# Editing a nanobody against an archaeal thioredoxin

The starting design is a 126-residue nanobody that sits against a loop-rich patch of an archaeal thioredoxin, a member of a family of small redox proteins.

Target sequence: MSLELIDFSATWCGPCRMQKPIIEELKTKYAKVNFRIVDIDESPDMARTYNIHAVPTLVVLKDGKEVSRFVGVSSKEKLETEIGKYL

Starting nanobody: EVQLVESGGGVVQPGGSLRLSCAASGFTLSDYYMYWYRQAAGIERELIASISRSGSTYYVDSVKGRFTISRDNSENTMYLQMNSLRAEDTGLYYCARPRRRGGIIVAGDADGFAYWGQGTLVTVSS

Co-folded model of the target and the binder:
């Protein structure tokens, strides 16, 4: 059983920089969740695999399968609510 | 001169269908990721669907399975087929072109788009 949250990001994306501290905070709080930040320019194959059309986009995976996604900057509370469904 | 012109909006009952068009001029539509946004009263514009240069499509969950984005490169026109319309689909619908050719946009950043249409109104009411 695994739960992963991937934050698809880019260096030219101002709002992505706002999202990053939220992800880092969640990492310290939820040790059972694998949080990743993926740069779409460094990992274009991942961006294609997950059909990323805007940044930031956060994709939640349960046991390797996408169960939800959020397009745009997402609050700590919104993300906590979503990951809590699968813990 | 680059222009985007939306059409096809109207009043429809819940469960009904509409097809929106976004006619582009001054650029080749298939050179860009193209986006549909909608705006309900009192709310910021929200992304609902997009189509990549290669034709891959993305939909937000609230419209997935009900809306279909497509394009006709010979007409330089993008479409949004809207089926099973609901009251919450009411709003002003915009098409938008990113500032950069071939570029993915920053979500929620109107400055990431160089061009917007004027919008076409969709009202879903009984």
């Amino acid at each position: 059983m695994s739960l992963e949250l991937i934050d698809f990001s880019a260096t030219w994306c101002g709002p992505c920089r706002m999202q990053k501290p939220i992800i880092e905070e969640l990492k310290t709080k939820y040790a059972k969740v694998n949080f990743r930040i993926v740069d779409i320019d460094e990992s274009p194959d991942m961006a294609r695999t997950y059909n990323i059309h805007a940044v930031p986009t956060l994709v939640v995976l349960k046991d390797g399968k996408e169960v939800s996604r959020f397009v745009g900057v997402s609050s700590k509370e919104k993300l906590e609510t979503e990951i809590g469904k699968y813990l | 001169e680059v222009q985007l012109v939306e059409s096809g909006g109207g009043v429809v009952q819940p469960g009904g269908s509409l097809r929106l068009s976004c006619a582009a001029s001054g650029f080749t539509l298939s050179d860009y990721y193209m986006y549909w946004y909608r705006q309900a009263a009192g709310i910021e514009r929200e992304l609902i669907a997009s189509i990549s240069r290669s034709g891959s499509t993305y939909y937000v969950d609230s419209v997935k399975g009900r809306f279909t984005i497509s394009r006709d490169n010979s007409e330089n026109t993008m479409y949004l087929q809207m089926n099973s319309l609901r009251a919450e689909d009411t709003g002003l619908y915009y098409c938008a072109r990113p500032r950069r050719r071939g570029g993915i946009i920053v979500a929620g950043d109107a400055d990431g788009f160089a061009y917007w249409g004027q919008g076409t109104l969709v009202t879903v009411s009984s």

The structures and outcomes here all come from computation, so any effect on binding is a plausible prediction and has not been measured. Residues are numbered sequentially along each chain, without an antibody numbering scheme.

The nanobody's first two binding loops, CDR1 and CDR2, gather around the target's His53. Binder Ser50 and Ser56 hydrogen-bond to it, Tyr35 bonds to its backbone, and Tyr33 and Tyr58 lie against it. Tyr58 also reaches target Arg69 and Val71, while the backbone of binder Thr57 bonds to target Asn51.

In CDR3, Ile105 and Ala107 form backbone-to-backbone hydrogen bonds with target Val55. Binder Ile104 rests on target Ile40, His53 and Ala54, and binder Val106 covers target Trp12, Cys13 and Pro15.

Each mutant is made from the best design so far, called the template, and is compared with it.

## 1. Positions 56, 105, 106 and 107

Histidine in place of Ser56, tryptophan in place of both Ile105 and Val106, and arginine in place of Ala107 give a mutant that ranks worse than the start. It has no reliable pose, so its contacts are unknown. Three bulky side chains may crowd the stretch that pairs with target Val55, though the serine that bonds to target His53 is also gone.

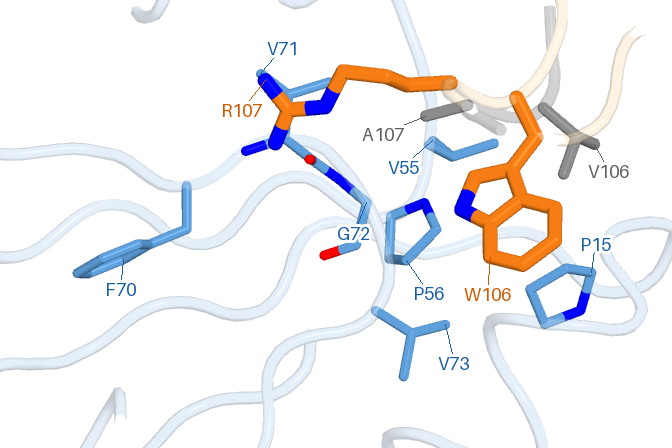
Tryptophan in place of Val106 and arginine in place of Ala107, laid onto the template's pose near target Pro15, Val55 and Val71, with old side chains gray, new ones orange and target residues blue. These views use one predicted model apiece and draw its polar contacts as dashes; the text counts only contacts that most of the models share.

## 2. Positions 33, 35, 52 and 56

This mutant has aspartate in place of both Tyr33 and Ser52, phenylalanine in place of Tyr35 and alanine in place of Ser56. It scores below the template, and its placement is uncertain. Phenylalanine and alanine lack the hydroxyls that bond to target His53, a plausible cost alongside the two new negative charges.

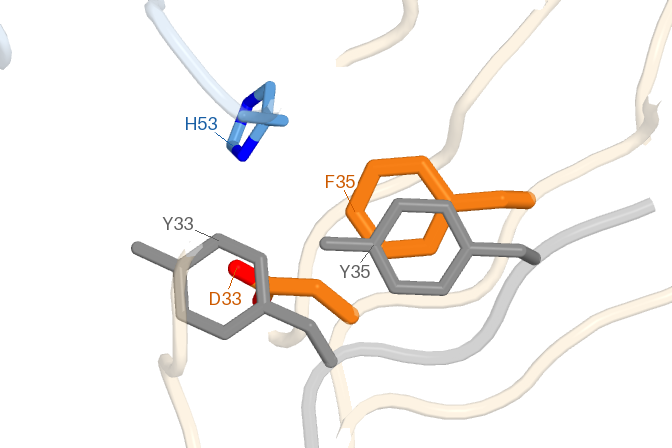
Aspartate in place of Tyr33 and phenylalanine in place of Tyr35, beside target His53.

## 3. Positions 105 and 106

With tyrosine in place of Ile105 and isoleucine in place of Val106, the design ranks worse. The original pair fits against target Ala54 and the patch around Trp12, whereas the mutant finds no clear position. Both replacements are larger and perhaps the wrong shape for this surface.

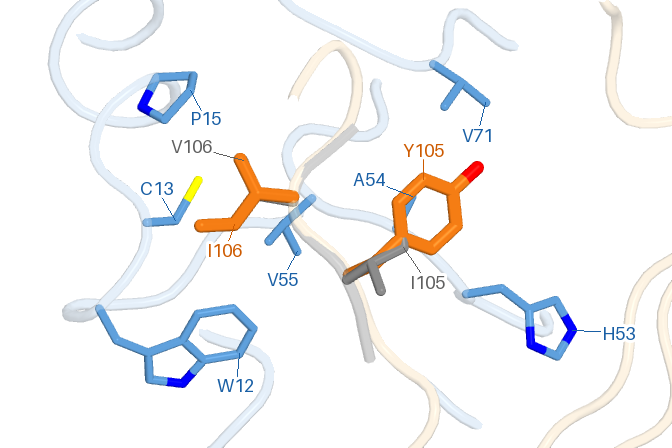
Tyrosine in place of Ile105 and isoleucine in place of Val106, with target Trp12, Pro15, Ala54 and Val55.

## 4. Positions 99, 103, 105 and 106

CDR3 takes isoleucine in place of Arg99, methionine in place of Gly103, and proline in place of both Ile105 and Val106. The result scores below the template and cannot be placed with confidence. Arg99 and Gly103 have no stable target contacts to lose. Consecutive prolines might overconstrain the backbone beside target Val55, but no single edit can be blamed.

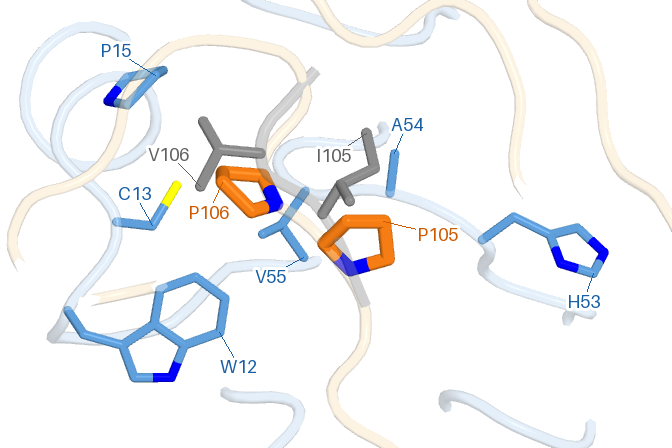
Prolines in place of Ile105 and Val106, near target Trp12, Pro15, Ala54 and Val55.

## 5. Position 58

Tryptophan in place of Tyr58, in CDR2, ranks better and is carried forward. The new ring still lies against target His53 and Val71 but gives up Arg69, and binder Ile105 loses its packing against target Ala54. The gain therefore seems to lie in the quality of the fit, with the broader ring perhaps covering its two partners more fully.

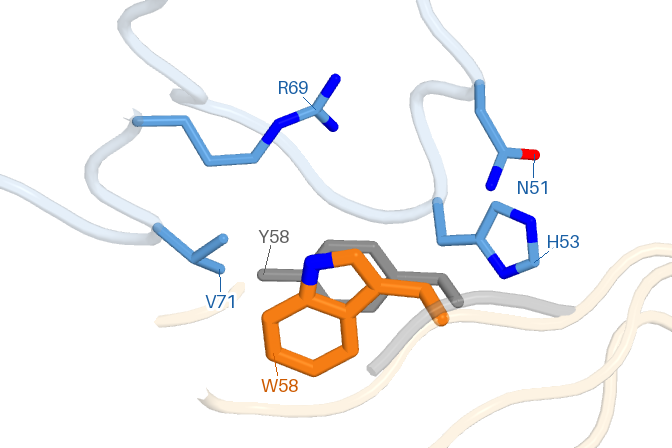
Tryptophan in place of Tyr58, among target Asn51, His53, Arg69 and Val71.

## 6. Positions 35, 56, 104 and 105

Glutamine in place of Tyr35, histidine in place of Ser56, aspartate in place of Ile104 and leucine in place of Ile105 together score far below the template. No dependable pose emerges. The edits disturb both parts of the interface, replacing two hydrogen-bond partners of target His53 and putting a charge where a hydrocarbon meets target Ile40 and Ala54.

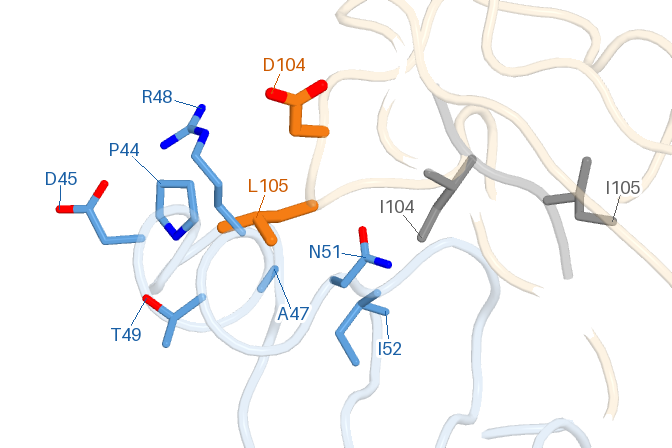
Aspartate in place of Ile104 and leucine in place of Ile105, overlaid on the template's pose, with target Ala47, Arg48, Asn51 and Ile52.

## 7. Positions 33, 50, 51 and 58

The edits are serine in place of Tyr33, glutamine in place of both Ser50 and Ile51, and leucine in place of Trp58. This mutant ranks far worse, with its position unresolved. Target His53 loses two aromatic neighbours, and glutamine may be too long to reproduce the bond from Ser50.

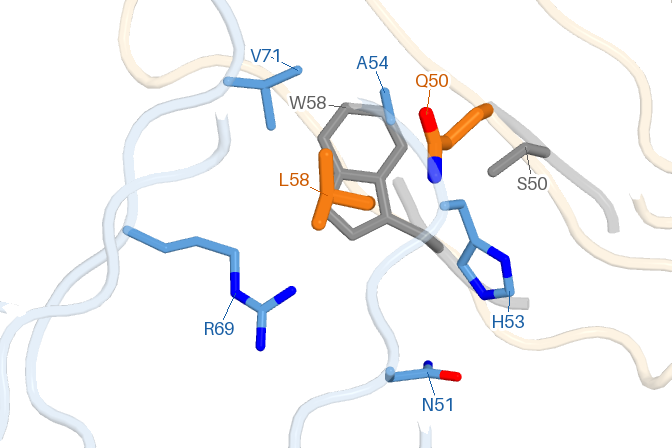
Leucine in place of Trp58 and glutamine in place of Ser50, near target His53, Arg69 and Val71.

## 8. Positions 50, 52, 56 and 109

A mutant with glycine in place of both Ser50 and Ser52, arginine in place of Ser56 and threonine in place of Asp109 scores far below the template. In the template, Ser50 bonds to target His53, Ser56 bonds to target Asn51 and His53, and Asp109 leans on target Pro15. Removing the short CDR2 hydroxyls may be why no convincing pose remains.

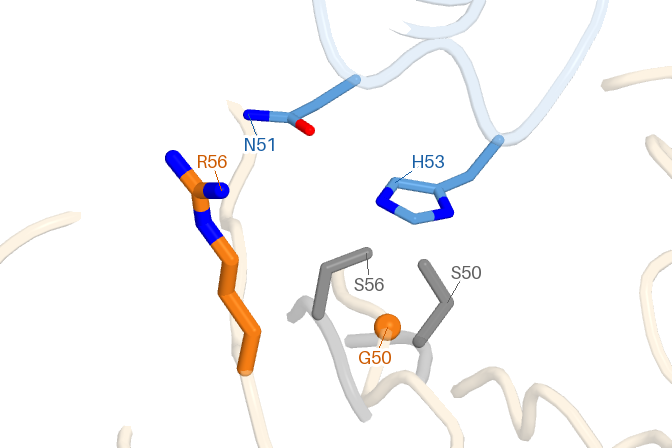
Arginine in place of Ser56 and glycine in place of Ser50, beside target Asn51 and His53.

## 9. Positions 52, 104, 105 and 113

Leucine goes in place of each of Ser52, Ile104 and Phe113, with methionine in place of Ile105. The combination scores above the template and replaces it.

Leu52 presses against target His53 and Leu113 against target Trp12, where their predecessors only graze. Leu104 trades target Ala54 for Ile52, Met105 keeps the backbone bond to target Val55, and binder Tyr33 eases away from His53. The added nonpolar packing is a likely benefit, although the four edits cannot be separated.

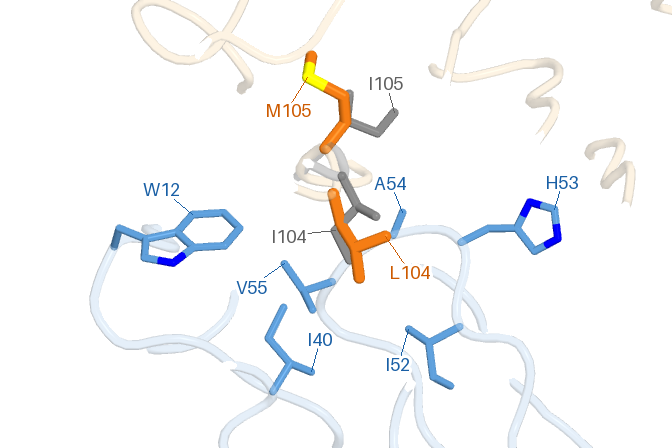
Leucine in place of Ile104 and methionine in place of Ile105, with target Ile40, Ile52, His53 and Val55.

## 10. Positions 35, 52, 56 and 109

With serine in place of both Tyr35 and Leu52, phenylalanine in place of Ser56 and valine in place of Asp109, the design ranks far worse. Its contacts cannot be read reliably, but three of the replaced residues touch target His53. Serine is probably too short to reach that residue's backbone as Tyr35 does, and phenylalanine cannot supply the hydrogen bonds of Ser56.

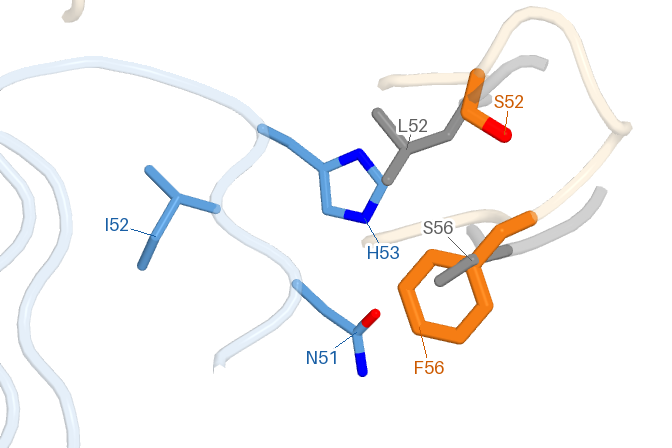
Phenylalanine in place of Ser56 and serine in place of Leu52, beside target Asn51, Ile52 and His53.

## 11. Position 50

Threonine in place of Ser50, on its own, scores far below the template. The serine hydrogen-bonds to target His53, and threonine keeps a hydroxyl while adding just a methyl group, yet the mutant has no trustworthy pose. This suggests a tight spot in CDR2, where a branch either clashes or turns the hydroxyl away.

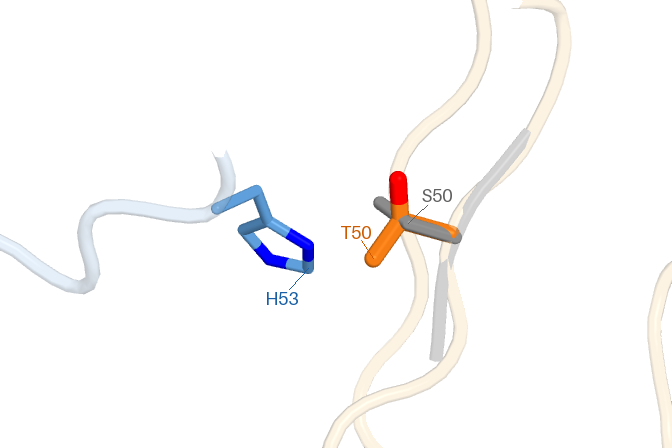
Threonine in place of Ser50, laid onto the template's pose next to target His53.

## 12. Positions 50, 52, 100 and 109

This mutant carries tyrosine in place of Ser50, serine in place of Leu52, methionine in place of Arg100 and leucine in place of Asp109. It ranks far worse and has no settled placement. Neither CDR3 residue touches the target steadily in the template, so suspicion falls on CDR2, where a large ring takes a site beside target His53 that does not tolerate even threonine.

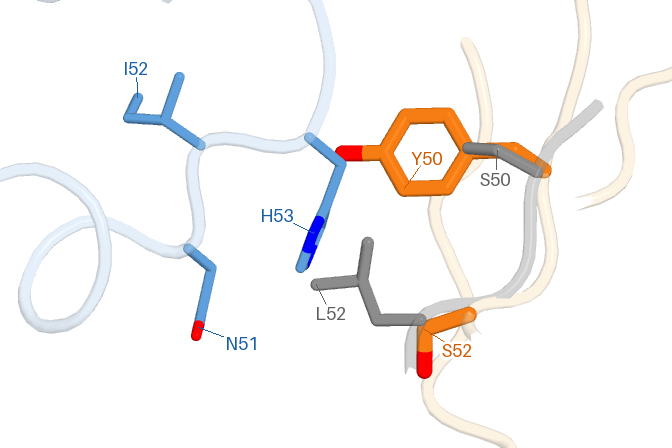
Tyrosine in place of Ser50 and serine in place of Leu52, near target Asn51, Ile52 and His53.

## 13. Position 104

Isoleucine in place of Leu104 ranks about level with the template, which stays as it is. Both isomers contact target Ile40 and Ile52, with leucine also reaching His53 and isoleucine Ala54. Binder Tyr35 meanwhile gains packing against target His53. This CDR3 site appears to accept either branching pattern in a hydrophobic side chain of this size.

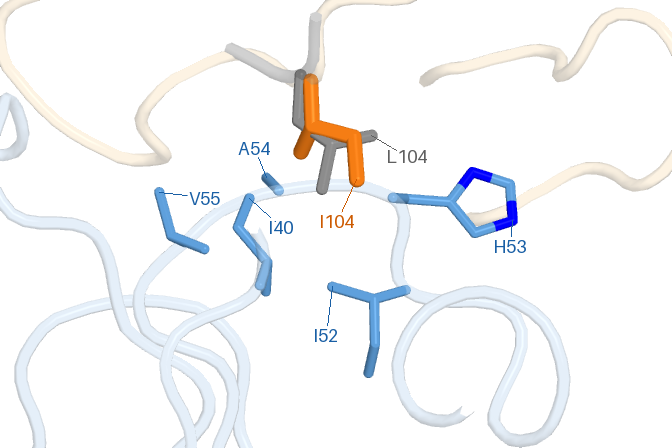
Isoleucine in place of Leu104, among target Ile40, Ile52, His53 and Ala54.

## 14. Positions 35, 52, 109 and 113

Threonine in place of Tyr35, phenylalanine in place of Leu52, serine in place of Asp109 and isoleucine in place of Leu113 leave the design scoring far below the template. Without a credible pose, the cause is open. Threonine probably cannot span the gap to the backbone of target His53, and the leucines resting on target His53 and Trp12 both give way to different shapes.

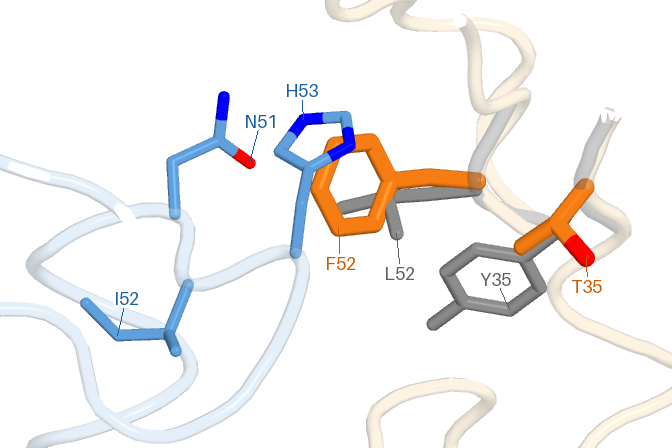
Phenylalanine in place of Leu52 and threonine in place of Tyr35, overlaid on the template's pose by target Asn51, Ile52 and His53.

## 15. Positions 104, 105, 106 and 111

CDR3 receives isoleucine in place of Leu104, proline in place of Met105, serine in place of Val106 and glycine in place of Asp111. The mutant ranks better and becomes the template.

Pro105 keeps the backbone bond to target Val55 and adds packing against Ala54. Ser106 only brushes the patch that valine covers, and Gly111 just reaches target Trp12. Elsewhere, binder Leu52 gains target Asn51 and binder Asp109 gains target Pro15, while binder Ala107 loses target Val71.

Proline can still accept a hydrogen bond through its carbonyl, and it may steady the loop in a suitable shape. That remains an inference, and mutant 4, where it has a second proline beside it, suggests that context matters.

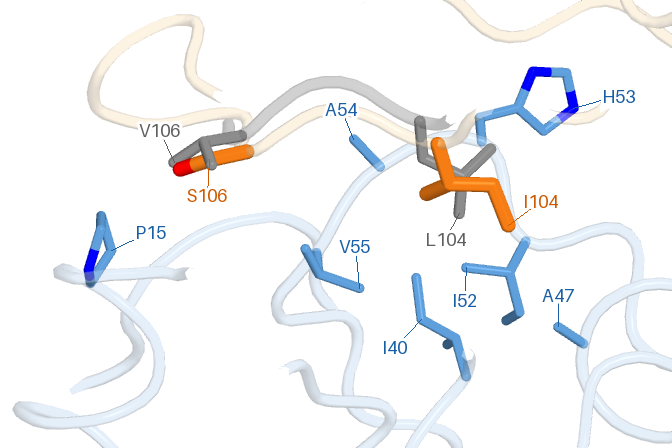
Isoleucine in place of Leu104 and serine in place of Val106, with target Pro15, Ile40, Ile52 and Ala54.

## 16. Positions 33 and 103

Alanine in place of Tyr33 and methionine in place of Gly103 score above the template, and both are kept. The CDR1 tyrosine only skims target Ile52 by this stage, and neither new residue makes a lasting target contact. Binder Tyr35 now packs against target His53, and binder Ser106 against target Trp12. The benefit may be indirect, and the contacts do not reveal which edit supplies it.

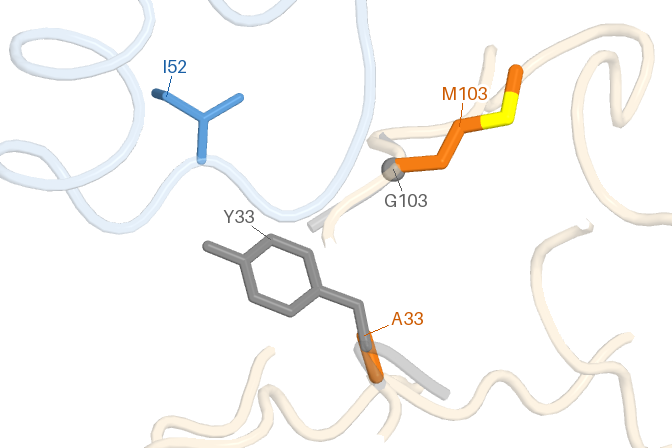
Alanine in place of Tyr33 and methionine in place of Gly103, with target Ile52.

## 17. Positions 57 and 109

With glutamine in place of Thr57 and methionine in place of Asp109, the mutant ranks far worse. Position 57 grazes target His53 both before and after. Met109, however, loses the aspartate's contact with target Pro15, and binder Ser106 no longer packs against target Trp12. These losses point toward the CDR3 edit, though it is not tested alone.

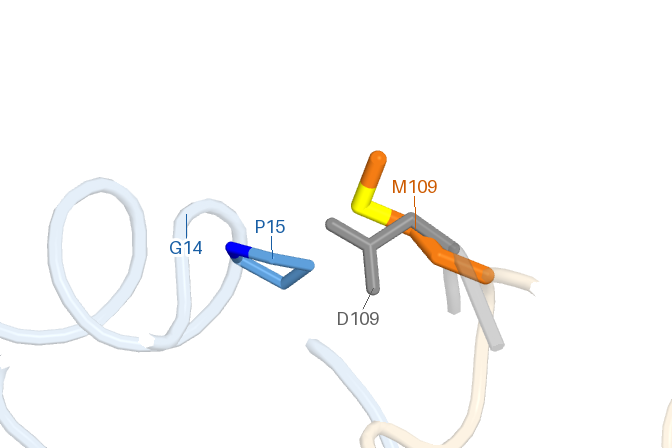
Methionine in place of Asp109, near target Gly14 and Pro15.

## 18. Positions 52 and 105

Serine in place of Leu52 and methionine in place of Pro105 score far below the template, leaving the pose in doubt. The edits remove the side chains that rest on target Asn51 and His53 and on target Ala54, respectively. Both incoming residues appear in earlier templates, so the design may have come to depend on leucine, proline or both as other positions changed.

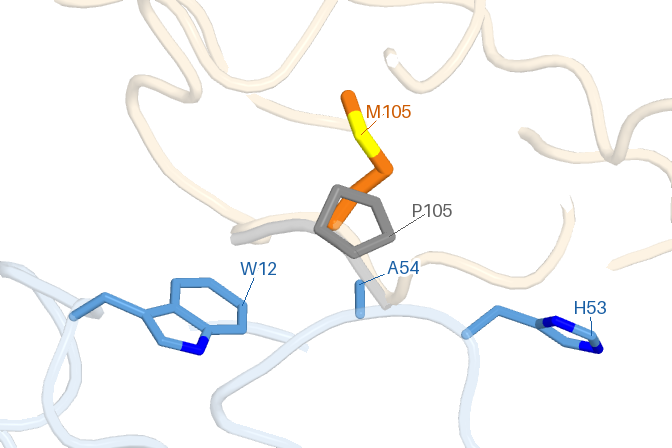
Methionine in place of Pro105, beside target Trp12, His53 and Ala54.

## 19. Positions 50 and 51

CDR2 takes aspartate in place of Ser50 and valine in place of Ile51, and the design ranks far worse. No well-defined pose results. Ile51 hardly meets the target, so the likelier cause is exchanging the small, neutral partner of target His53 for a larger, charged one.

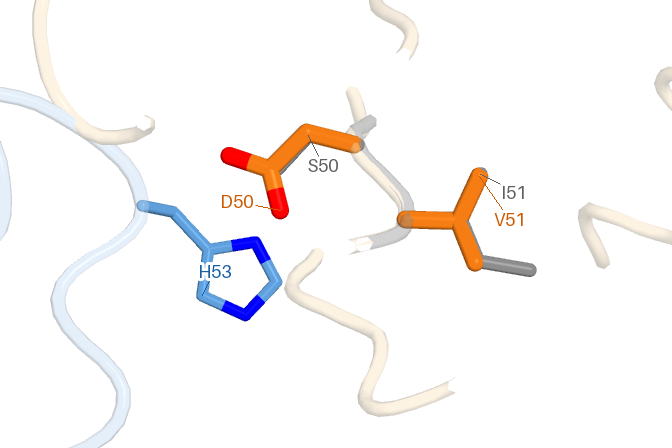
Aspartate in place of Ser50 and valine in place of Ile51, laid onto the template's pose near target His53.

## The final design and what the target wants

The best design is mutant 16, which ranks far better than the start and has a confidently predicted interface. It differs from the start by Ala33, Leu52, Trp58, Met103, Pro105, Ser106, Gly111 and Leu113.

Final nanobody: EVQLVESGGGVVQPGGSLRLSCAASGFTLSDYAMYWYRQAAGIERELIASILRSGSTWYVDSVKGRFTISRDNSENTMYLQMNSLRAEDTGLYYCARPRRRGMIPSAGDAGGLAYWGQGTLVTVSS

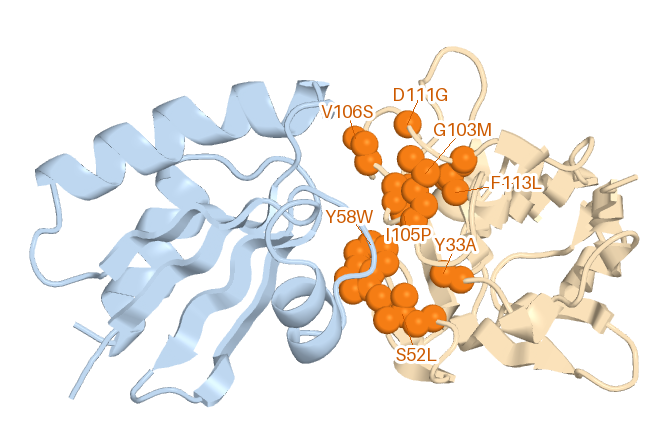
The whole final complex, with the target pale blue, the binder pale orange and the side chains that differ from the start as orange spheres.

The predictions favor a binder that surrounds target His53 with well-placed hydroxyls and nonpolar surfaces. That means tyrosine at binder position 35 to reach its backbone, small serines at 50 and 56 to hydrogen-bond with it, leucine at 52, and tryptophan at 58 to bridge to target Val71. Single edits support Ser50 and Trp58, while the evidence for the others comes from combinations.

In CDR3, the predictions favor keeping the backbones of residues 105 and 107 paired with target Val55, with proline at 105 in the best combination. Position 104 suits isoleucine or leucine against target Ile40 and Ile52. A small serine at 106 meets target Trp12, and aspartate at 109 meets target Pro15.

The clearest thing to avoid is replacing Ser50, even with threonine. The predictions also disfavor combinations that remove the hydroxyls at 35 or 56, replace Asp109, put a charge at 104, or load 105 and 106 with aromatic bulk or back-to-back prolines.